Side-chain swaps in a nanobody against a LysR family regulator

The target was a LysR family transcriptional regulator from Bacillota.

Target sequence: MDLKELITFRTIIQEGTFSKSAMKLNYAQSTITNQIQRLERELGILLFKRGWDAELTPAGKIFAEEVDKLIAHWNFVSDQAKSLQKEEIGQLNIGIMCS

Starting nanobody, numbered sequentially along the chain: QVQLVESGGGLVQAGGSLRLSCAASRRLDSYWPMAWFRQAPGKEREFVAKIRLLFSSTTYGDSVKGRFTISRDKGKNTVYLQMDSLKPEDTAVYYCAARKGSGDIEEVSRVDYWGQGTQVTVSS

Every structure and binding outcome here came from prediction, not measurement.

1. The binder was altered by L54Q and D104I, and its predicted grip loosened sharply. In CDR2, L54 had rested against target A64, E65 and D68; in CDR3, D104 had lain against target G16 and T17 and formed a salt bridge with K20. The variant could not be placed reliably, and either swap could have been responsible. The starting design remained the reference.

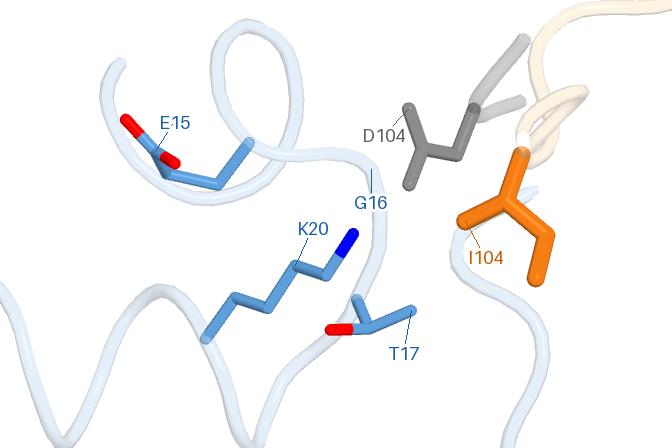
D104I near target G16, T17 and K20, with the old side chain gray, the new one orange and target residues blue. The close-ups each come from a single predicted structure, whose polar contacts are dashed; a bond that most other predictions lack is treated as absent in the text.

2. When R99N and S102N were introduced into CDR3, predicted binding declined. N99 lost the arginine's salt bridge to target E55. N102 kept the serine's hydrogen bond to the target A54 backbone but not those to E55 and L56, and binder K50, S57 and G103 also lost hydrogen bonds. The loop probably sat less snugly, and neither swap was kept.

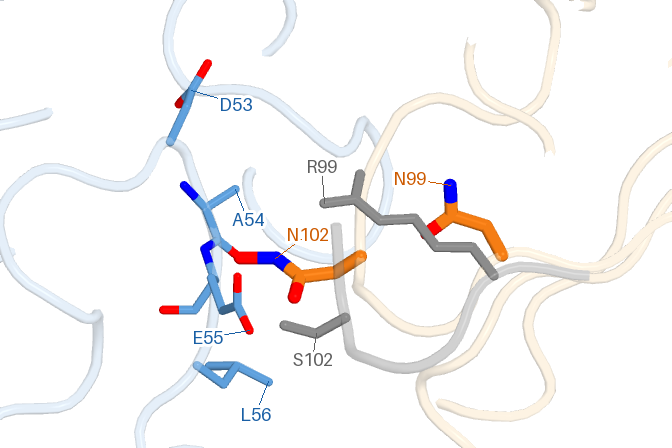
R99N and S102N beside target D53, A54, E55 and L56.

3. This step tried L54R with S57A in CDR2; modelled binding dropped steeply. No dependable pose emerged, and both were discarded. Arginine may have fitted poorly where leucine had met the target helix, while alanine lacked the hydroxyl that had bonded to the target Q14 backbone.

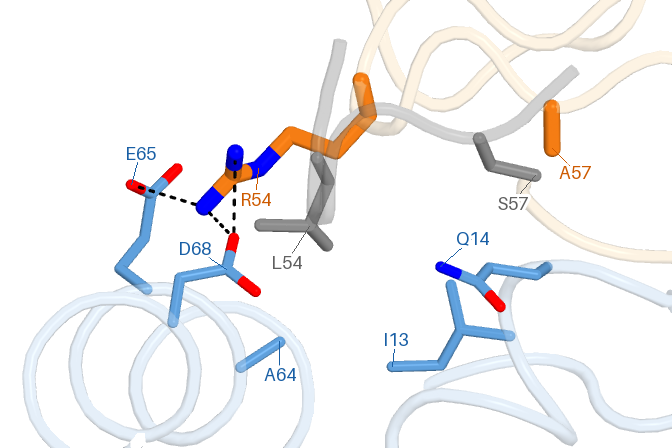
L54R and S57A with target Q14, A64, E65 and D68.

4. L53R yielded a binder predicted to grip more firmly than the reference. This CDR2 leucine had made no lasting contact, and the arginine only grazed target D68. The binder's F55 backbone gained a hydrogen bond to that aspartate, while S57 lost its bond to target Q14. A positive charge near an acidic stretch of helix may have helped seat the loop. This became the reference.

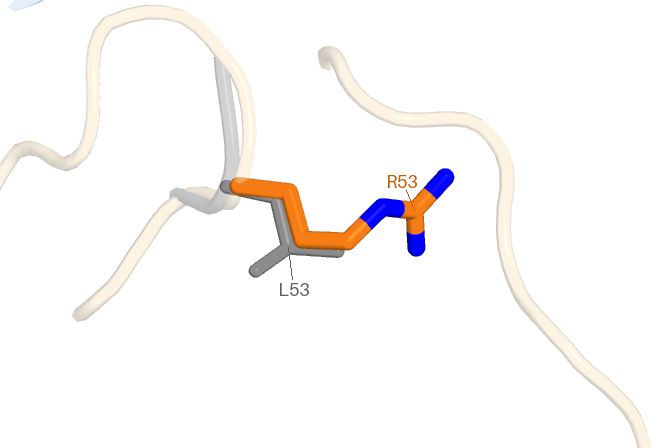
L53R, with no target residue near enough to be drawn.

5. The effect of L54I and G103S on predicted binding was positive. I54 covered the same target residues as leucine had. In CDR3, S103 traded glycine's backbone bond to target E55 for packing against it and hydrogen bonds to the target G16 and D53 backbones. Binder Y31 also reached target L56, while F55 left target A64. The new hydroxyl seemed the likelier contributor, though it was not tested alone. Both swaps were carried forward.

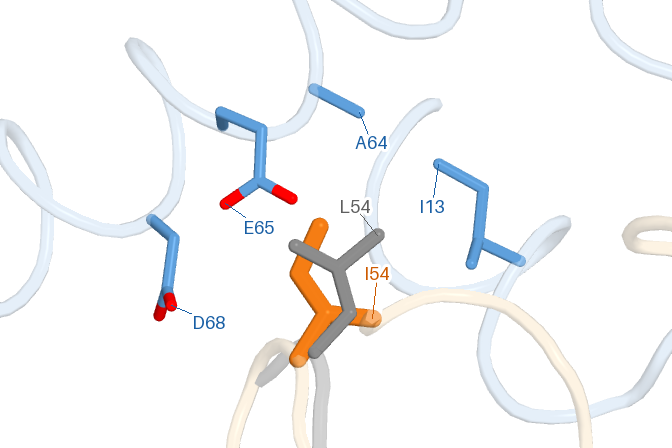
L54I among target I13, A64, E65 and D68.

6. The binder was altered by D29P in CDR1, and its predicted grip stayed about as it was. Neither residue held a steady target contact. The salt bridge from binder R99 to target E55 disappeared without evident cost, which the contacts did not explain. The reference kept D29.

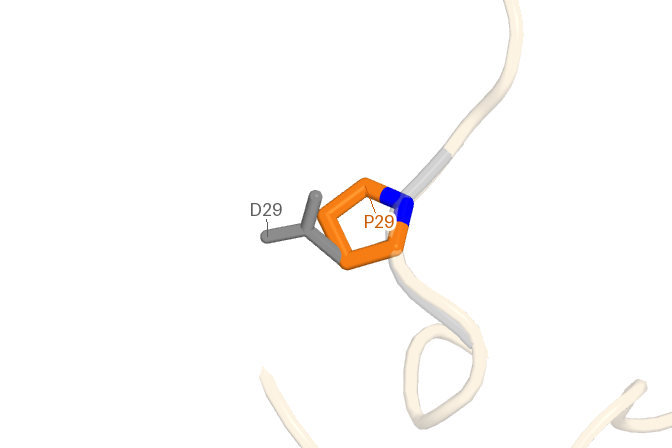
D29P, with no target residue within drawing distance.

7. When R52N and S102N were introduced, predicted binding declined severely, leaving no trustworthy pose. In CDR2, R52 had leaned on target I13 and hydrogen-bonded to its backbone, a reach that asparagine probably could not match. S102N had also been part of the loss in step 2, again with a partner, so the blame could not be divided. Both were dropped.

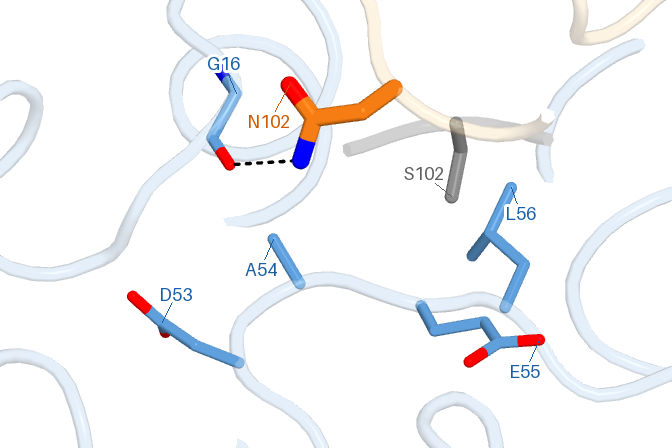
S102N near target A54, E55 and L56.

8. R99I was tried alone; modelled binding fell steeply, and the binder's placement became uncertain. Isoleucine could not replace the salt bridge to target E55. Since that bridge had vanished harmlessly in step 6, a branched, nonpolar side chain in this polar spot may have done damage of its own. R99 stayed.

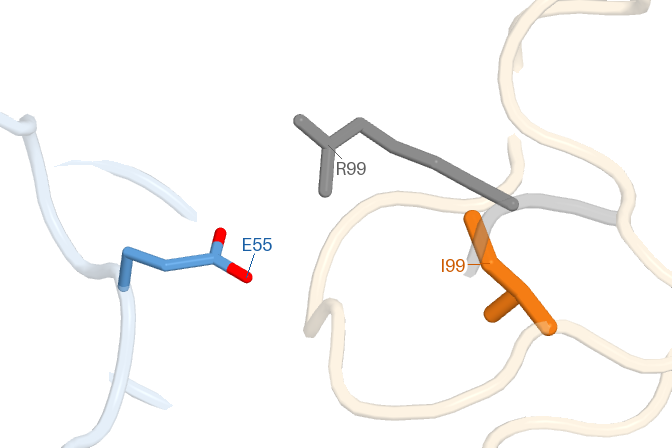
R99I beside target E55.

9. K50N with D104R yielded a binder expected to grip far less firmly, with no reliable pose. K50 in CDR2 had hydrogen-bonded to the target E15 backbone, and D104 had engaged target G16, T17 and K20. Asparagine was perhaps too short, and arginine would have set a positive charge against the target lysine. The reference was unchanged.

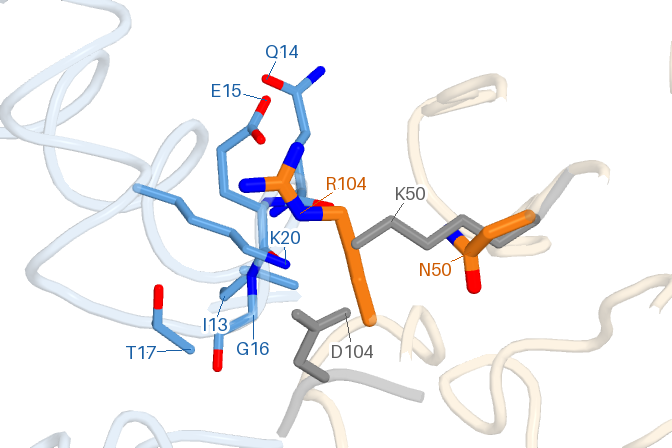
K50N and D104R, overlaid on the earlier design's pose, near target E15, G16, T17 and K20.

10. The effect of Y31V and E106D on computed binding was favorable. In CDR1, valine kept the contact with target L56 but gave up target K61. Binder D29 now packed against that lysine and formed a salt bridge with it, despite lying near the like-charged target E65. In CDR3, D106 preserved the salt bridge to target K20. Removing the ring may have made room for D29, although the shorter acid could also have helped. This pair entered the reference.

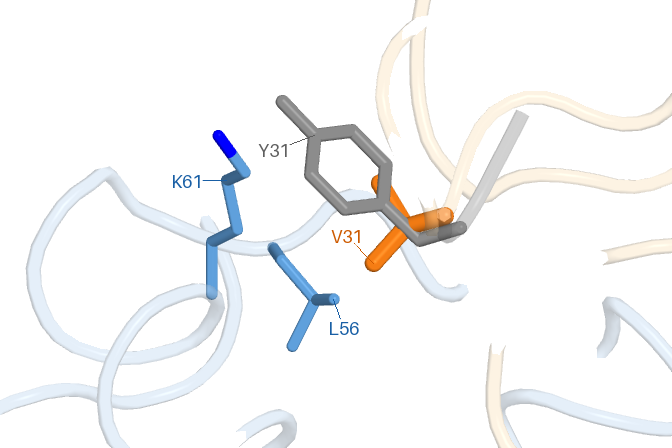
Y31V with target L56 and K61.

11. The binder was altered by I54L and D106T, which loosened its predicted grip. Leucine touched the same target residues as isoleucine, whereas T106 reduced the salt bridge with target K20 to a hydrogen bond. The lost charge was the more obvious explanation, though a subtler packing cost at binder position 54 remained possible. Neither was retained.

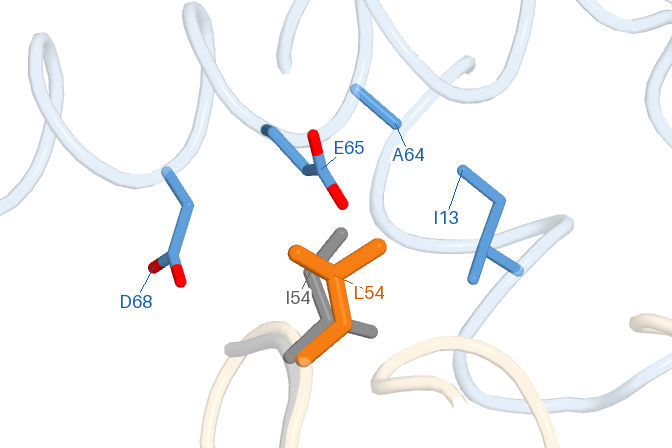
I54L against target A64, E65 and D68.

12. When S30Q and V31L were introduced into CDR1, predicted binding declined sharply. Q30 merely brushed target E65, to which serine had hydrogen-bonded. L31 reached target K61 as well as L56, while binder D29 stopped packing against K61 and I54 came off target E65. The larger pair may have displaced the loop, and a new bond from binder S103 to target E55 did not compensate. Both were set aside.

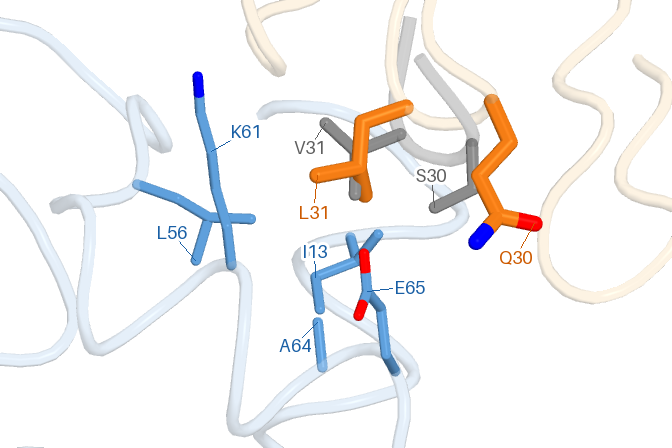
S30Q and V31L near target L56, K61 and E65.

13. This step tried F55Q with S102I; modelled binding dropped heavily, and no convincing pose remained. The F55 ring in CDR2 had nestled among target R10, I13, Q14, V67 and D68, a partly hydrophobic surface that glutamine would probably cover poorly. Isoleucine removed the hydroxyl suited to the target A54 and L56 backbones. Either loss might have sufficed, and the reference stood.

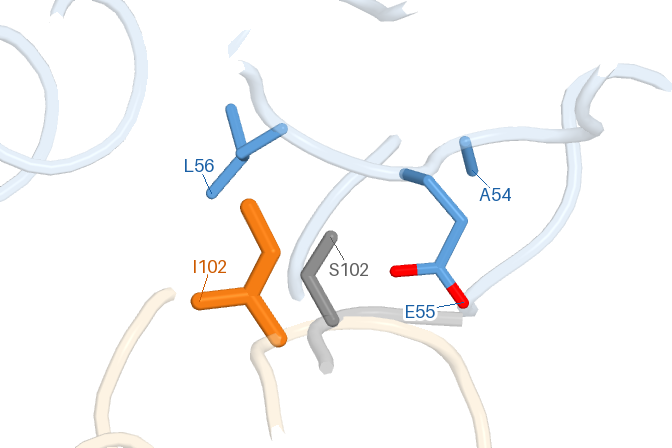
S102I, superimposed on the earlier design's pose, beside target A54, E55 and L56.

14. R99G with G101E yielded a binder predicted to hold far less firmly, in no well-defined position. In CDR3, R99 had paired with target E55 and G101 had skimmed it. Removing the positive charge and adding a negative one plausibly repelled that glutamate, and moving the glycine may have reshaped the loop. Neither swap went forward.

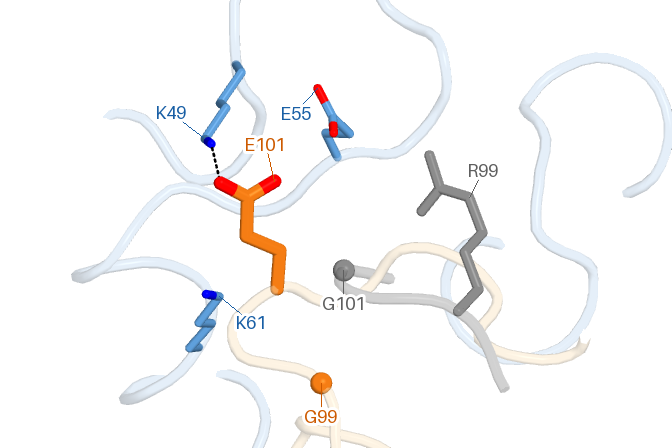
R99G and G101E with target K49, E55 and K61.

15. The effect of V31E and F55N on predicted binding was strongly negative, and the complex could not be modelled with confidence. Valine's nonpolar contact with target L56 and the ring's with target I13 and V67 were probably ill served by a carboxylate and a small amide. The reference kept V31 and F55.

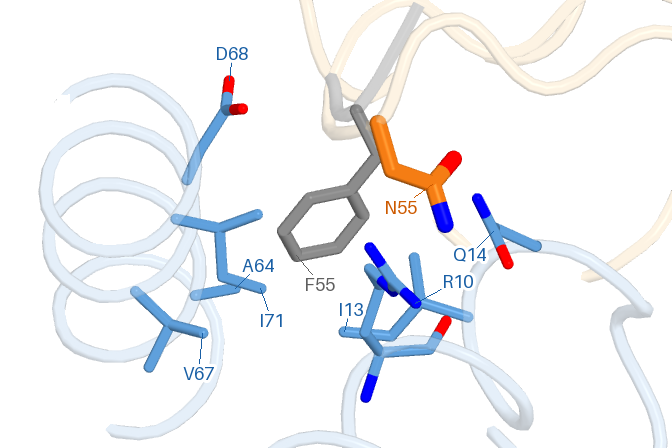
F55N, laid over the earlier design's pose, among target R10, I13, Q14, V67 and D68.

16. The binder was altered by S30D and I54Q, and its expected grip weakened greatly, with no settled pose. Both original residues had touched target E65. Aspartate would have put an acid beside that acid, while glutamine, as in step 1, made an aliphatic packing position polar. Both were rejected.

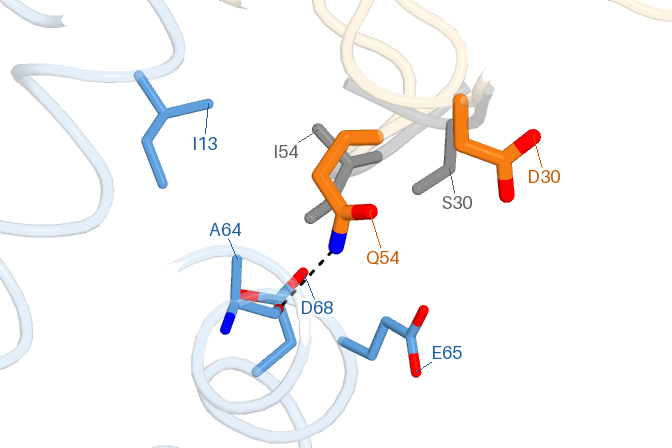
S30D and I54Q near target A64, E65 and D68.

17. When R52T and I54H were introduced into CDR2, computed binding fell far below the reference's, and the pose was uncertain. Threonine, like asparagine earlier, was probably too short to reach the target I13 backbone. Histidine's polar ring may also have suited the surface around target A64 poorly. Neither was adopted.

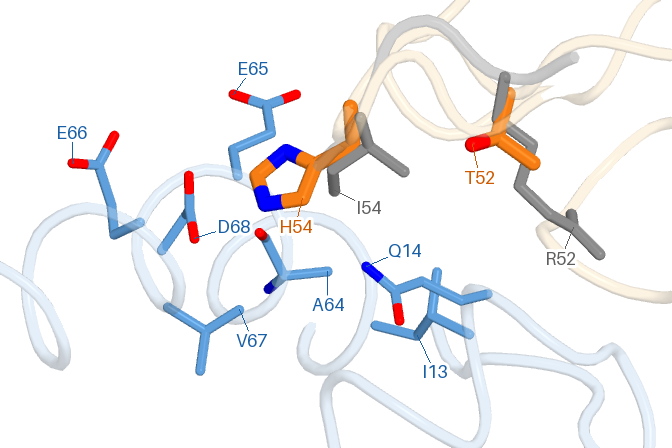
R52T and I54H with target I13, Q14, A64, E65 and D68.

18. S103G and R110E were tried in CDR3; modelled binding dropped. Glycine regained its backbone bond to target E55 but surrendered serine's bonds to target G16 and D53. E110 lost arginine's faint contact with target T17, and binder K50 lost its bond to target E15 and lay near the like-charged target K20. This agreed with a useful S103 hydroxyl without isolating it, and the reference was retained.

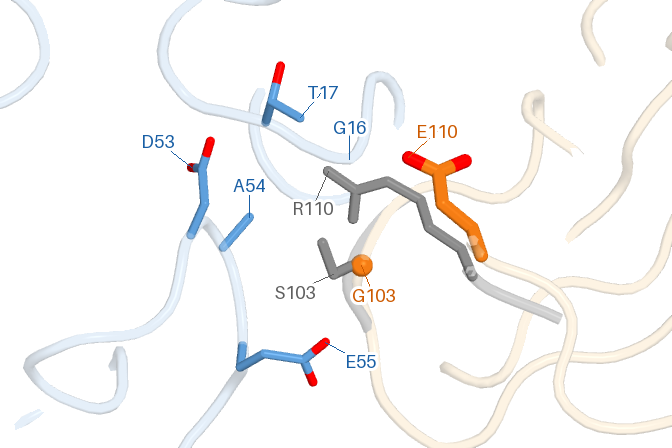
S103G and R110E near target G16, T17, D53 and E55.

The best design overall came from step 10 and carried Y31V, L53R, L54I, G103S and E106D. It was predicted to bind far better than the start, with moderate confidence in its modelled interface.

Final sequence: QVQLVESGGGLVQAGGSLRLSCAASRRLDSVWPMAWFRQAPGKEREFVAKIRRIFSSTTYGDSVKGRFTISRDKGKNTVYLQMDSLKPEDTAVYYCAARKGSSDIDEVSRVDYWGQGTQVTVSS

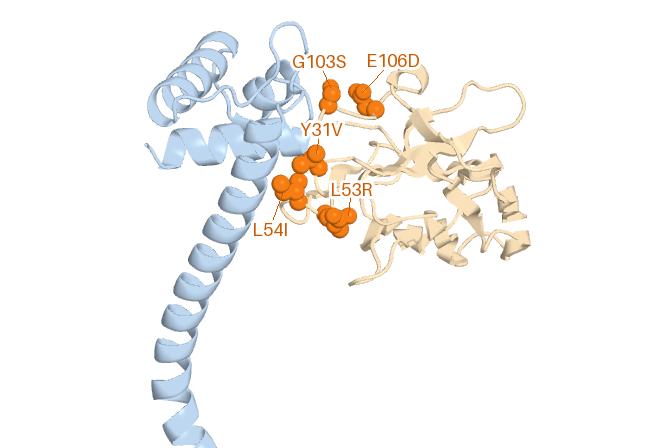
The whole final complex, with the target pale blue, the binder pale orange and side chains that differ from the start as orange spheres.

Against the target helices, the predictions favored a nonpolar center in CDR2: aromatic F55 on target I13 and V67, and aliphatic I54 beside target A64. Around it they favored long basic side chains, with K50 and R52 reaching the target backbone from I13 to E15, and R53 near target D68. In CDR1, compact S30 and V31 suited target E65 and L56, with D29 paired to target K61.

In CDR3, they favored small hydroxyl side chains at 102 and 103 for the target's loop backbones, arginine at 99 facing target E55, and acids at 104 and 106 facing target K20. They disfavored polar replacements at binder 54 and 55, shorter residues at 50, 52 and 99, bulkier ones at 30 and 102, and loss of either acid. Most of these preferences rested on paired swaps; only the predicted benefit of L53R, the cost of R99I and the neutrality of D29P were seen in isolation.